# Minibinder variants against an actinomycete anti-sigma factor antagonist

The surface that the binder covered on its target, an anti-sigma factor antagonist from Actinomycetes, ran from loops bearing acidic and aromatic residues to helices bearing hydrophobic side chains and arginines. The binder was a helical protein of 84 residues. All structures and binding outcomes here were predicted from modeled interfaces, not measured.

Target sequence: MHVSHLAVSQHTTASGVHVLTLSGEIDYSSVAFAGWAFDSGAGDRCAPRTVIDFEHVTFMDCSGISFLVHAHRAAQEHDGWIRLANIAPPVQRLLHLVGLADLLPTYATLEAAFPS

Starting binder: MARRMLRYYLRELKREAREVGRDRRGIAELQAELFMFLLQDLGFDEDKVTSMSHHDFDEILEELQDAMEEEIDELAQEIVEEYQ

Structure prediction before any mutation:
């Protein structure tokens, strides 16, 4: 299934970490799909611990910021977390402009984002 | 007086947006700067600013300009009433 310009896939590791992989563009017309995928895959029984993989994200605007704030708040309400992996320079710049770079842990690779 | 500076800021932001044109990354960065201005300088509620992120940048600028024009009109009326 595709929403016009955003694809989402997800899986859960053996240790219970949810991996949300985003491919394409995150904007006001596609962001609800990312939100739905995050909400449905955050797990029913454990503190949500999610790594969001941005390796194939080619564009993000402030609607993506809203999604990340939502995901962060939802995870914290249940003693979980979110971590961001493979952030490209334009997305990193957006995160810095809004002050989220210090709040949301970012990692150069997907592997680095997993807890030891 | 602060509101006059805000009106000029929004007009300058619209002019910068026209210069950026259809460069989506440039527009996204201007939107982010606007959101930080709303939060830090105007004290907008975080939930309000977050809800605006689901709108087109042009729609956000129009909505803010309309709201500021209404507040400016109210301030001008207050000044007139004080000096009568």
């Amino acid at each position: 299934m595709h929403v016009s310009h955003l694809a989402v896939s997800q899986h859960t590791t053996a240790s219970g970490v949810h991996v949300l992989t985003l491919s394409g563009e995150i904007d006001y017309s596609s962001v609800a799909f990312a939100g739905w995928a995050f909400d449905s895959g955050a797990g029913d029984r454990c503190a949500p611990r999610t790594v969001i993989d941005f390796e194939h994200v080619t564009f993000m605007d402030c609607s993506g910021i809203s999604f990340l704030v939502h995901a962060h708040r939802a995870a914290q309400e249940h003693d979980g977390w979110i971590r961001l992996a493979n952030i490209a320079p334009p997305v990193q710049r957006l995160l810095h402009l809004v002050g989220l770079a210090d709040l949301l842990p970012t990692y150069a690779t997907l592997e680095a984002a997993f807890p030891s | 007086m602060a509101r006059r500076m805000l009106r000029y800021y929004l007009r300058e932001l619209k002019r910068e947006a026209r210069e950026v044109g259809r460069d989506r990354r440039g527009i996204a960065e201007l939107q982010a700067e606007l959101f930080m201005f709303l939060l830090q300088d105007l004290g907008f509620d975080e939930d309000k600013v977050t809800s605006m992120s689901h709108h087109d940048f042009d729609e956000i600028l129009e909505e803010l300009q309309d709201a500021m024009e209404e507040e400016i009109d109210e301030l001008a009326q207050e000044i007139v009433e004080e000096y009568q």

Binder helix 2 lay across target Phe59, Cys62 and Leu97, while helix 3 reached target Arg73. Each mutant was made from the working design, the best binder up to that point, and compared with it. Residues below belong to the binder unless assigned to the target.

## Helix 2 and its flanking contacts

The first mutant combined p.Glu29Gly, p.Phe35Leu and p.Glu46Lys. Glu29 had paired with target Arg93 and rested on target Leu97, Phe35 had touched target Cys62, and Glu46 had paired with target Arg73. The result was a predicted loss of affinity, with no reliable bound structure. Removing both acids and putting glycine in a helix could each have contributed.

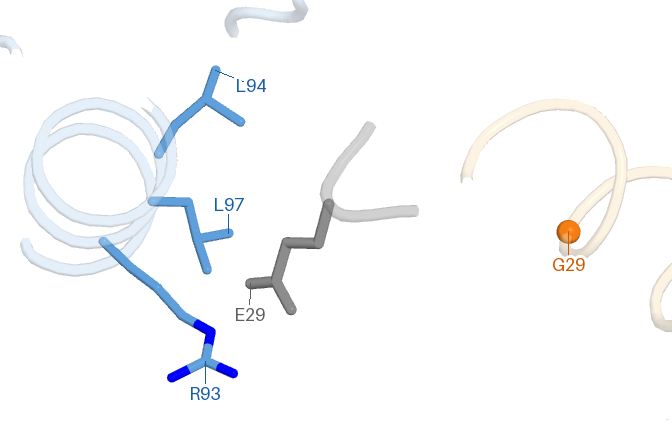
The p.Glu29Gly mutation is overlaid on the earlier pose, with the old residue gray, the new one orange, and target Arg93, Leu94 and Leu97 blue. The close-ups each come from a single predicted structure, whose polar contacts are dashed; the discussion ignores those that don't recur across predictions.

Next, p.Arg24Ile was paired with p.Ser53Trp. Arg24 had formed salt bridges to target Glu25 and Asp27 and leaned on target Phe59; Ser53, in a loop, had touched target Cys62. The pair was expected to reduce affinity, and the binder's placement was uncertain. Lost charge pairing or the bulk of tryptophan may have been responsible.

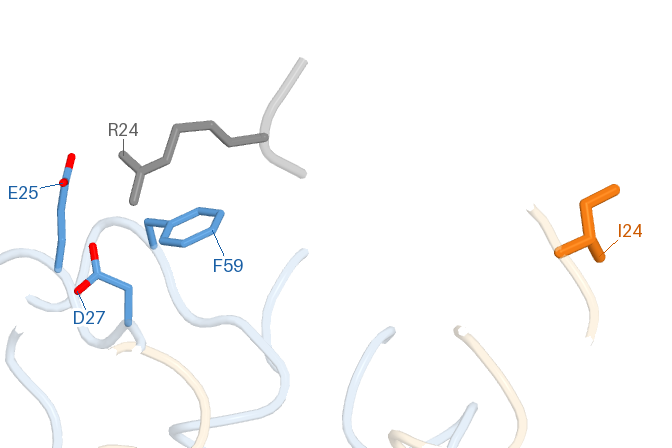
The p.Arg24Ile mutation is overlaid on the earlier pose beside target Glu25, Asp27 and Phe59.

The single mutation p.Gln31Ile replaced a helix 2 residue lying against target Cys62. By the model, this mutant was less likely to bind. Its contacts could not be established, but a rigid, branched side chain may have fitted less well than flexible glutamine.

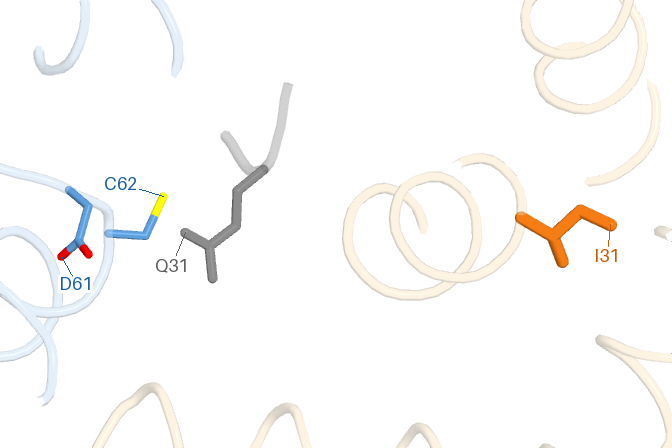
Target Asp61 and Cys62 are shown with p.Gln31Ile, overlaid on the earlier pose.

Another mutant carried p.Arg22Pro, p.Arg25Leu and p.Ser53Thr. Loop residue Arg22 had no persistent target contact, Arg25 had hydrogen-bonded to the backbone of target Thr58 and lain against target Phe59 and Pro90, and Ser53 had met target Cys62. A predicted loss followed, without a dependable pose. Leucine cannot supply arginine's side-chain hydrogen bond, which offered one possible cause.

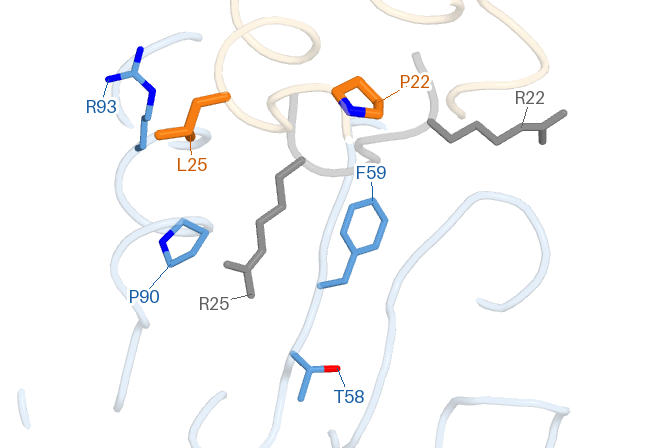
The mutations p.Arg25Leu and p.Arg22Pro are overlaid on the earlier pose with target Thr58, Phe59, Pro90 and Arg93.

In helix 2, p.Glu33Leu altered a residue that only grazed target Leu97. It was expected to reduce affinity, and the complex could not be modeled with confidence. So marginal a contact did not explain the result.

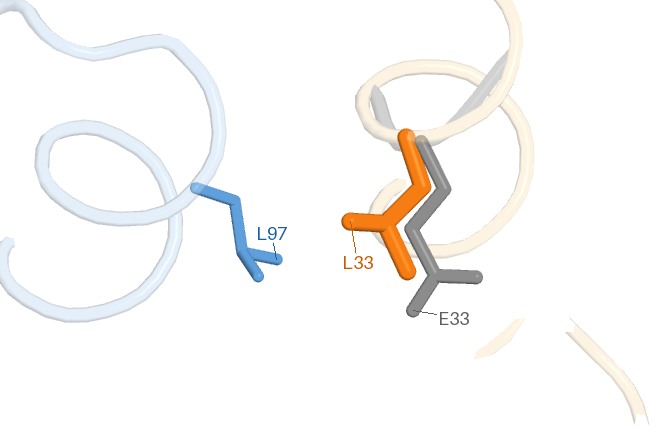
The p.Glu33Leu mutation is shown beside target Leu97.

## Helices 3 and 4 and the adjoining helix 2 face

Still on the starting design, p.Thr50Leu was combined with p.His55Gln. Thr50 in helix 3 had brushed target Ser66, and His55 in helix 4 had no lasting contact. A large predicted gain made this the working design. Leu50 packed against target Ser66 and Val69 and hydrogen-bonded to that serine through its backbone, while Ser53 gained contact with target Ser63. Better hydrophobic coverage of the target helix was a likely reason, although this mutant did not separate the mutations.

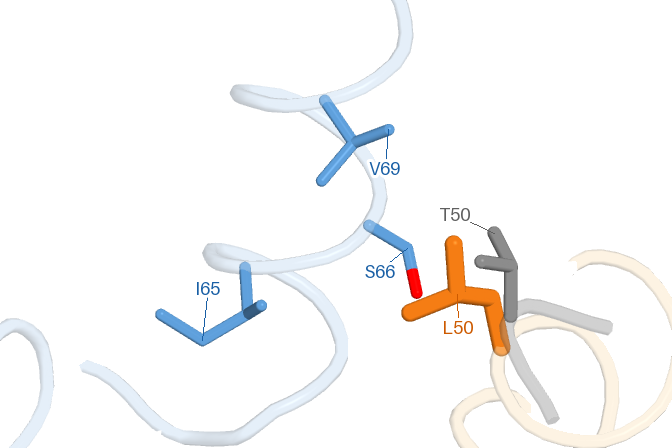
The p.Thr50Leu mutation is shown with target Ile65, Ser66 and Val69.

The mutations p.Arg24Pro, p.Ala28Val and p.Ala32Ser all fell in helix 2. Arg24 had engaged target Glu25, Asp27 and Phe59, while Ala28 and Ala32 had sat against target Asp61 and Leu97, respectively. The model judged the mutant much less likely to bind and found no reliable placement. Proline removed a charge and may have distorted the helix; added bulk or polarity at the alanines could also have interfered.

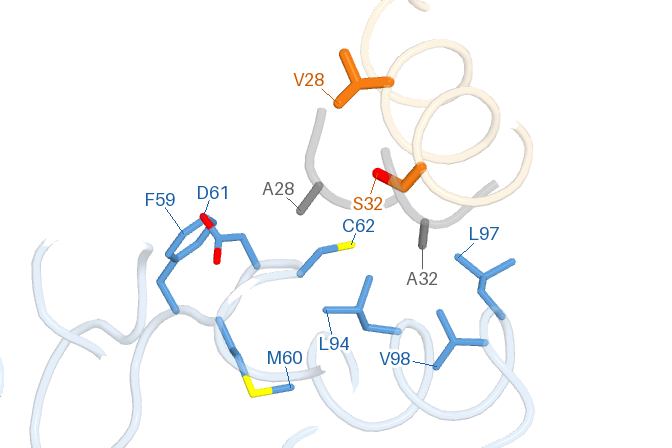
The mutations p.Ala28Val and p.Ala32Ser are overlaid on the earlier pose near target Phe59, Asp61, Leu94 and Leu97.

The next mutant contained p.Tyr8Glu, p.Ser53Thr and p.Gln55Lys. Of the replaced residues, only Ser53 had made steady contacts, touching target Cys62 and Ser63 and hydrogen-bonding to target Ser66. The combination was expected to enhance affinity, and all three mutations were carried forward. Thr53 now lay against target Tyr28, while Glu8 and Lys55 had no steady partners. Arg24 lost its bridge to target Asp27, and Leu50 its packing against target Ser66. The aromatic contact may have helped, but no single mutation could be credited.

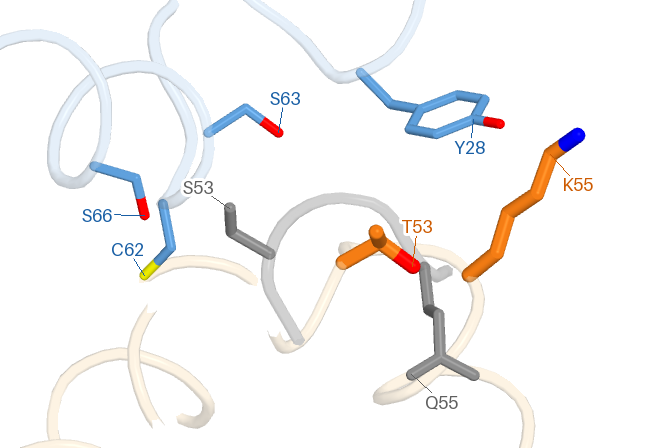
The mutations p.Ser53Thr and p.Gln55Lys are shown with target Tyr28, Cys62, Ser63 and Ser66.

## Charged residues around the interface

The pair p.Asp47Asn and p.Lys55Met changed a helix 3 aspartate that by then bridged to target Arg73 and a lysine without a steady partner. This brought a predicted loss. Asn47 still hydrogen-bonded to target Arg73, but Leu50 lost its backbone bond to target Ser66. The weaker polar contacts may have outweighed new packing by Thr53 on target Cys62 and Ser66 and by His54 on target Tyr28.

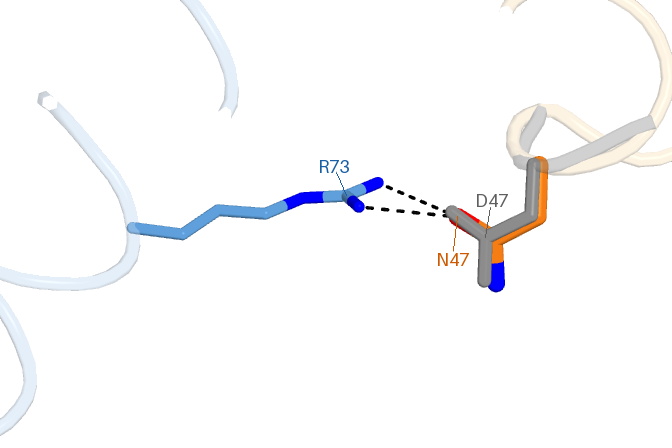
The p.Asp47Asn mutation is shown beside target Arg73.

With p.Phe35Asn and p.Glu46Ile, the ring resting on target Cys62 and an acid paired with target Arg73 were replaced together. Affinity was expected to fall sharply. Each new side chain only skimmed its predecessor's partner, suggesting a cost from lost nonpolar packing, lost charge pairing or both.

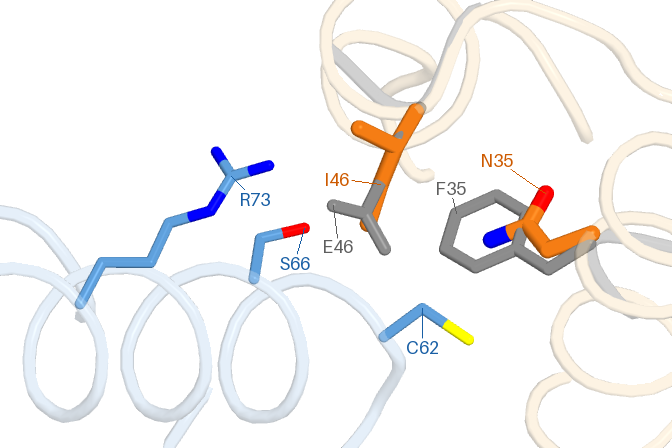
The mutations p.Phe35Asn and p.Glu46Ile are shown with target Cys62, Ser66 and Arg73.

A further mutant joined p.Arg24Lys to p.Glu29Thr. Arg24 had contacted target Glu25 and Phe59, and Glu29 target Arg93 and Leu97. The predicted loss was large. Lys24 preserved both the salt bridge and the packing, whereas Thr29 lost target Arg93 and scarcely reached target Leu97. This pointed toward position 29, without excluding a cost from the lysine.

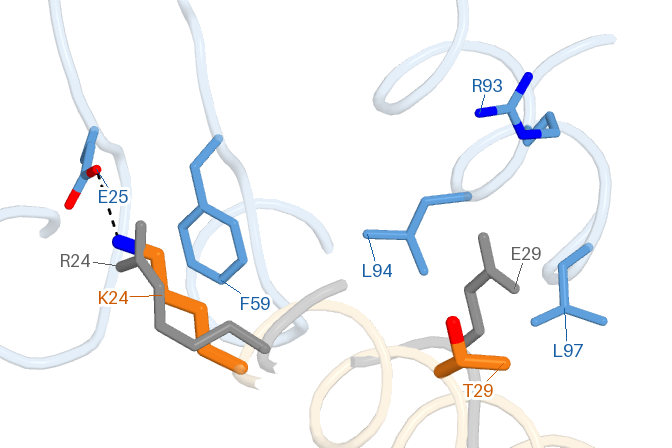
The mutations p.Arg24Lys and p.Glu29Thr are shown with target Glu25, Phe59, Arg93 and Leu97.

The set p.Arg24Glu, p.Arg25Lys and p.Glu33Arg followed. Arg24 had bridged to target Glu25, Arg25 had bonded to the backbone of target Thr58, and Glu33 had lightly touched target Arg93 and Leu97. By the model, binding became far less likely, and no trustworthy pose emerged. Repulsion was plausible, since the earlier arrangement would put Glu24 near a target acid and Arg33 near a target arginine.

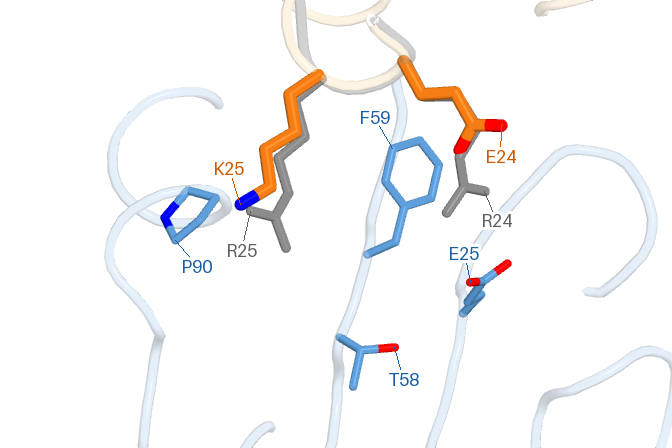
The mutations p.Arg25Lys and p.Arg24Glu are overlaid on the earlier pose with target Glu25, Thr58, Phe59 and Pro90.

In helix 5, p.Glu69Asp shortened an acid with no regular target contact. Predicted affinity was essentially unchanged, and the working design was kept. Asp69 also had no partner, consistent with a conservative change outside the interface.

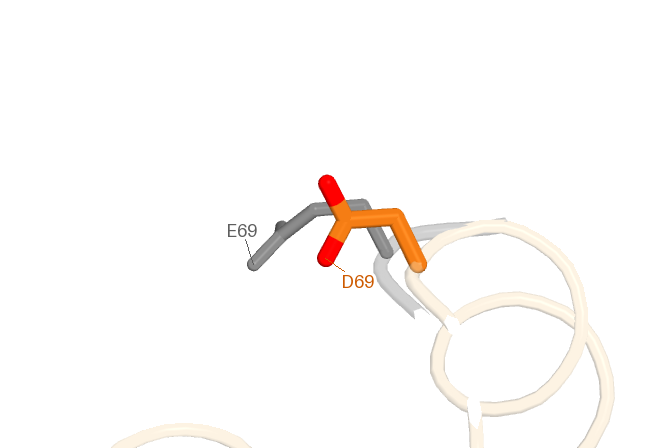
The p.Glu69Asp mutation is shown with no target residue close enough to draw.

## The region around target Tyr28 and Ser63

The mutations p.Glu33Trp and p.His54Tyr enlarged two residues in glancing contact, Glu33 with target Arg93 and Leu97 and His54 with target Asp61. They were expected to reduce affinity greatly. No dependable complex was obtained, so crowding by either ring remained only a possibility.

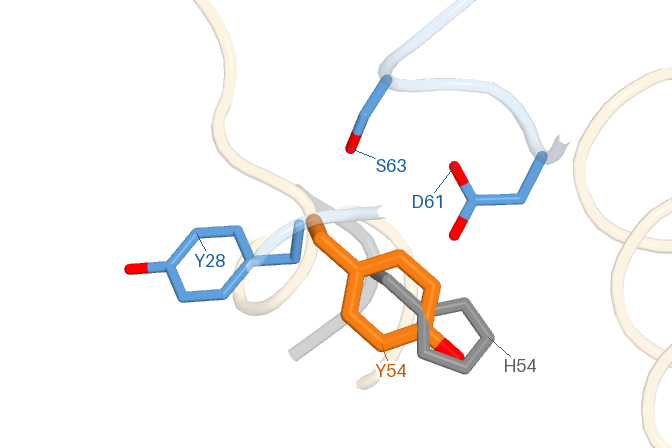
The p.His54Tyr mutation is shown with target Tyr28, Asp61 and Ser63.

Next came p.Gln31His and p.Thr53Gln, at residues that had touched target Cys62 and Tyr28, respectively. A large predicted loss resulted. His31 hardly reached target Cys62, although Gln53 met target Tyr28 and Ser63, and His54 also met that tyrosine. Asp47 lost its bridge to target Arg73, and Leu50 its contacts with target Ser66 and Val69, suggesting that the new side chains had displaced helix 3.

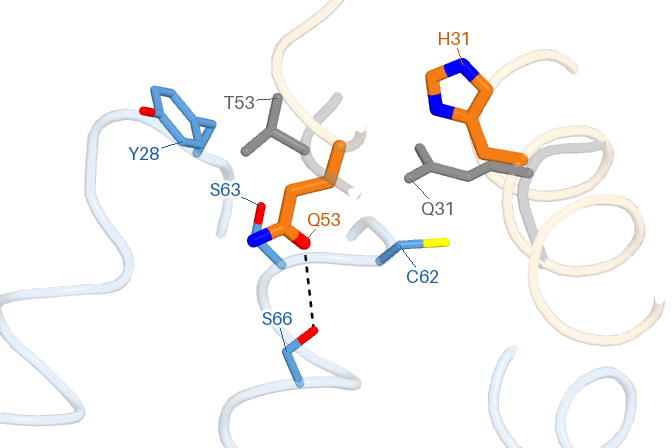
The mutations p.Thr53Gln and p.Gln31His are shown with target Tyr28, Cys62, Ser63 and Ser66.

On its own, p.Thr53Arg replaced the loop threonine lying against target Tyr28. This mutant was much less likely to bind, by the model, and its pose was unresolved. The long, charged side chain probably did not fit a site that had accommodated serine and threonine.

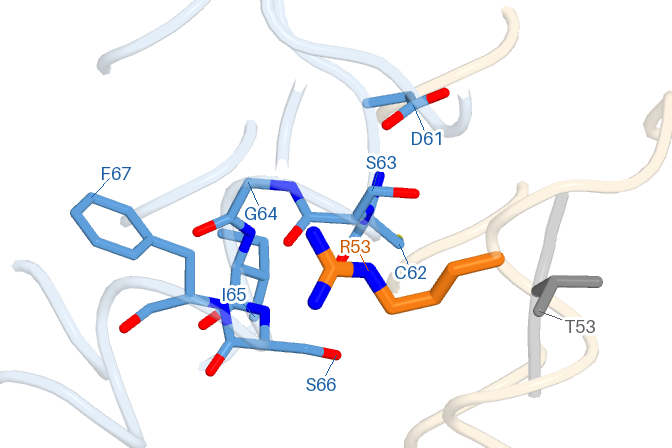
The p.Thr53Arg mutation is overlaid on the earlier pose beside target residues Asp61 through Phe67.

At the neighboring position, p.His54Ser replaced the histidine that brushed target Asp61. It gave a predicted gain and entered the working design. Ser54 packed against target Asp61 and hydrogen-bonded to target Asp61, Ser63 and the backbone of target Tyr28; its own backbone also bonded to target Ser63. Arg24 regained its bridge to target Asp27. The small hydroxyl side chain apparently fitted among polar groups that a ring could not engage as closely.

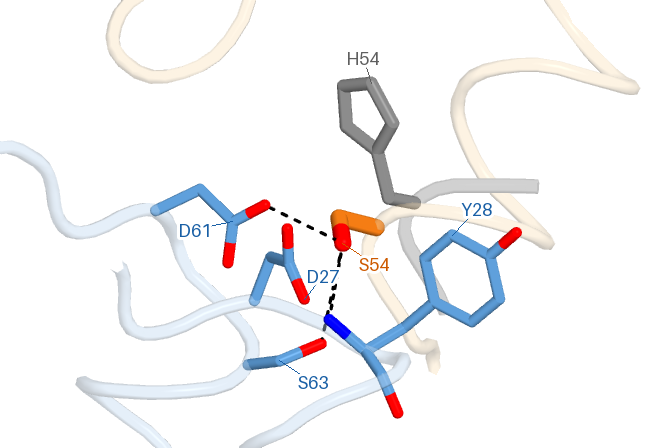
The p.His54Ser mutation is shown with target Asp27, Tyr28, Asp61 and Ser63.

## The patch at target Ser66 and Val69

The p.Leu50Trp mutation enlarged the residue that rested on target Val69 and bonded through its backbone to target Ser66. Expected affinity stayed about level, so leucine was retained. Trp50 kept those contacts and also reached target Ile65 and Val98, while Ala28 met target Leu94. The wider contact brought no evident benefit, perhaps because leucine already covered the useful part of the patch.

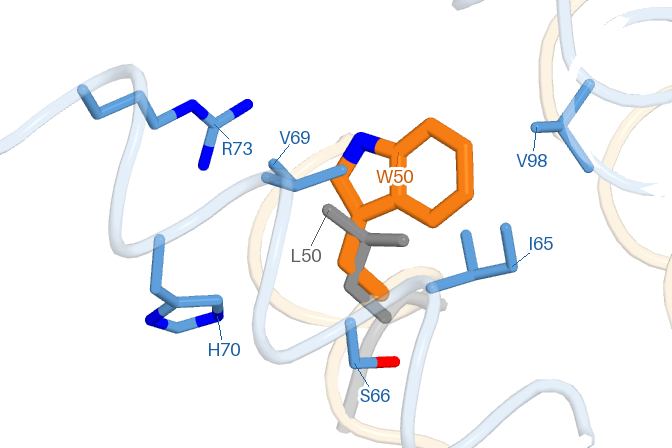
The p.Leu50Trp mutation is shown with target Ile65, Ser66, Val69 and Val98.

With p.Leu50Thr, the same leucine at target Ser66 and Val69 reverted to the starting residue. This was expected to reduce affinity strongly. Thr50 kept both contacts, Ala28 gained target Phe59 and Leu94, and the Met52 backbone bonded to target Ser66, but Phe35 left target Cys62. These shifts did not readily explain the size of the effect. The reversion did isolate the value of Leu50, which probably buried more nonpolar surface than threonine.

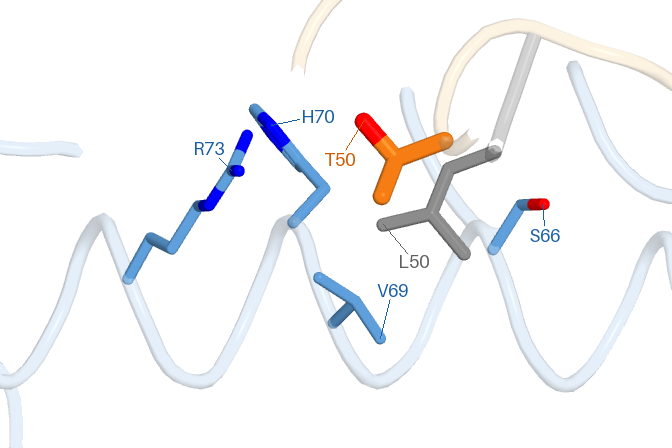
The p.Leu50Thr mutation is shown with target Ser66, Val69, His70 and Arg73.

## The interface as a whole

The best design carried p.Tyr8Glu, p.Thr50Leu, p.Ser53Thr, p.His54Ser and p.His55Lys, and showed a large predicted gain over the start. Its interface was modeled with confidence, with Lys55 now lying against target Tyr28.

Final binder: MARRMLREYLRELKREAREVGRDRRGIAELQAELFMFLLQDLGFDEDKVLSMTSKDFDEILEELQDAMEEEIDELAQEIVEEYQ

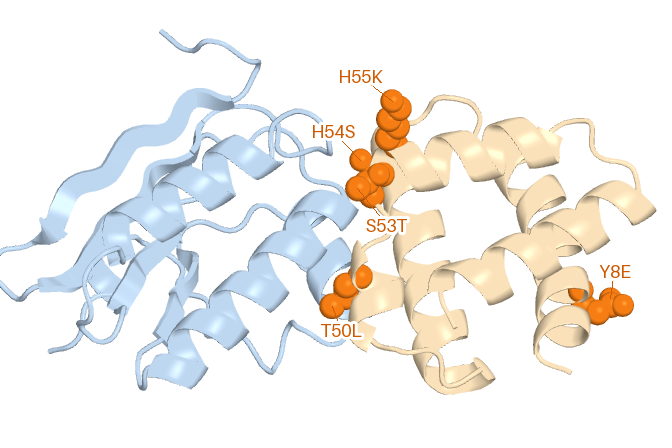
The final complex is shown with the target pale blue, the binder pale orange and side chains that differ from the start as orange spheres.

The predictions favored a sizable hydrophobic residue at binder position 50, over target Val69, and a small hydrogen-bonding serine at 54, beside target Asp61 and Ser63. Single mutations supported both choices, as well as glutamine over isoleucine at 31, glutamate over leucine at 33, and threonine over arginine at 53.

The remaining preferences rested on modeled contacts and combined mutations. They favored matched charges, with Arg24 facing target Glu25 and Asp27, Glu29 facing target Arg93, and Glu46 and Asp47 facing target Arg73. Arg25 supplied a hydrogen bond to the target backbone, while small Ala28 and Ala32 and larger nonpolar Phe35 and Met36 formed the packing face of helix 2. The predictions disfavored mutants that removed or reversed the paired charges, put glycine or proline in helix 2, returned position 50 to threonine, or placed bulky side chains at 53 or 54.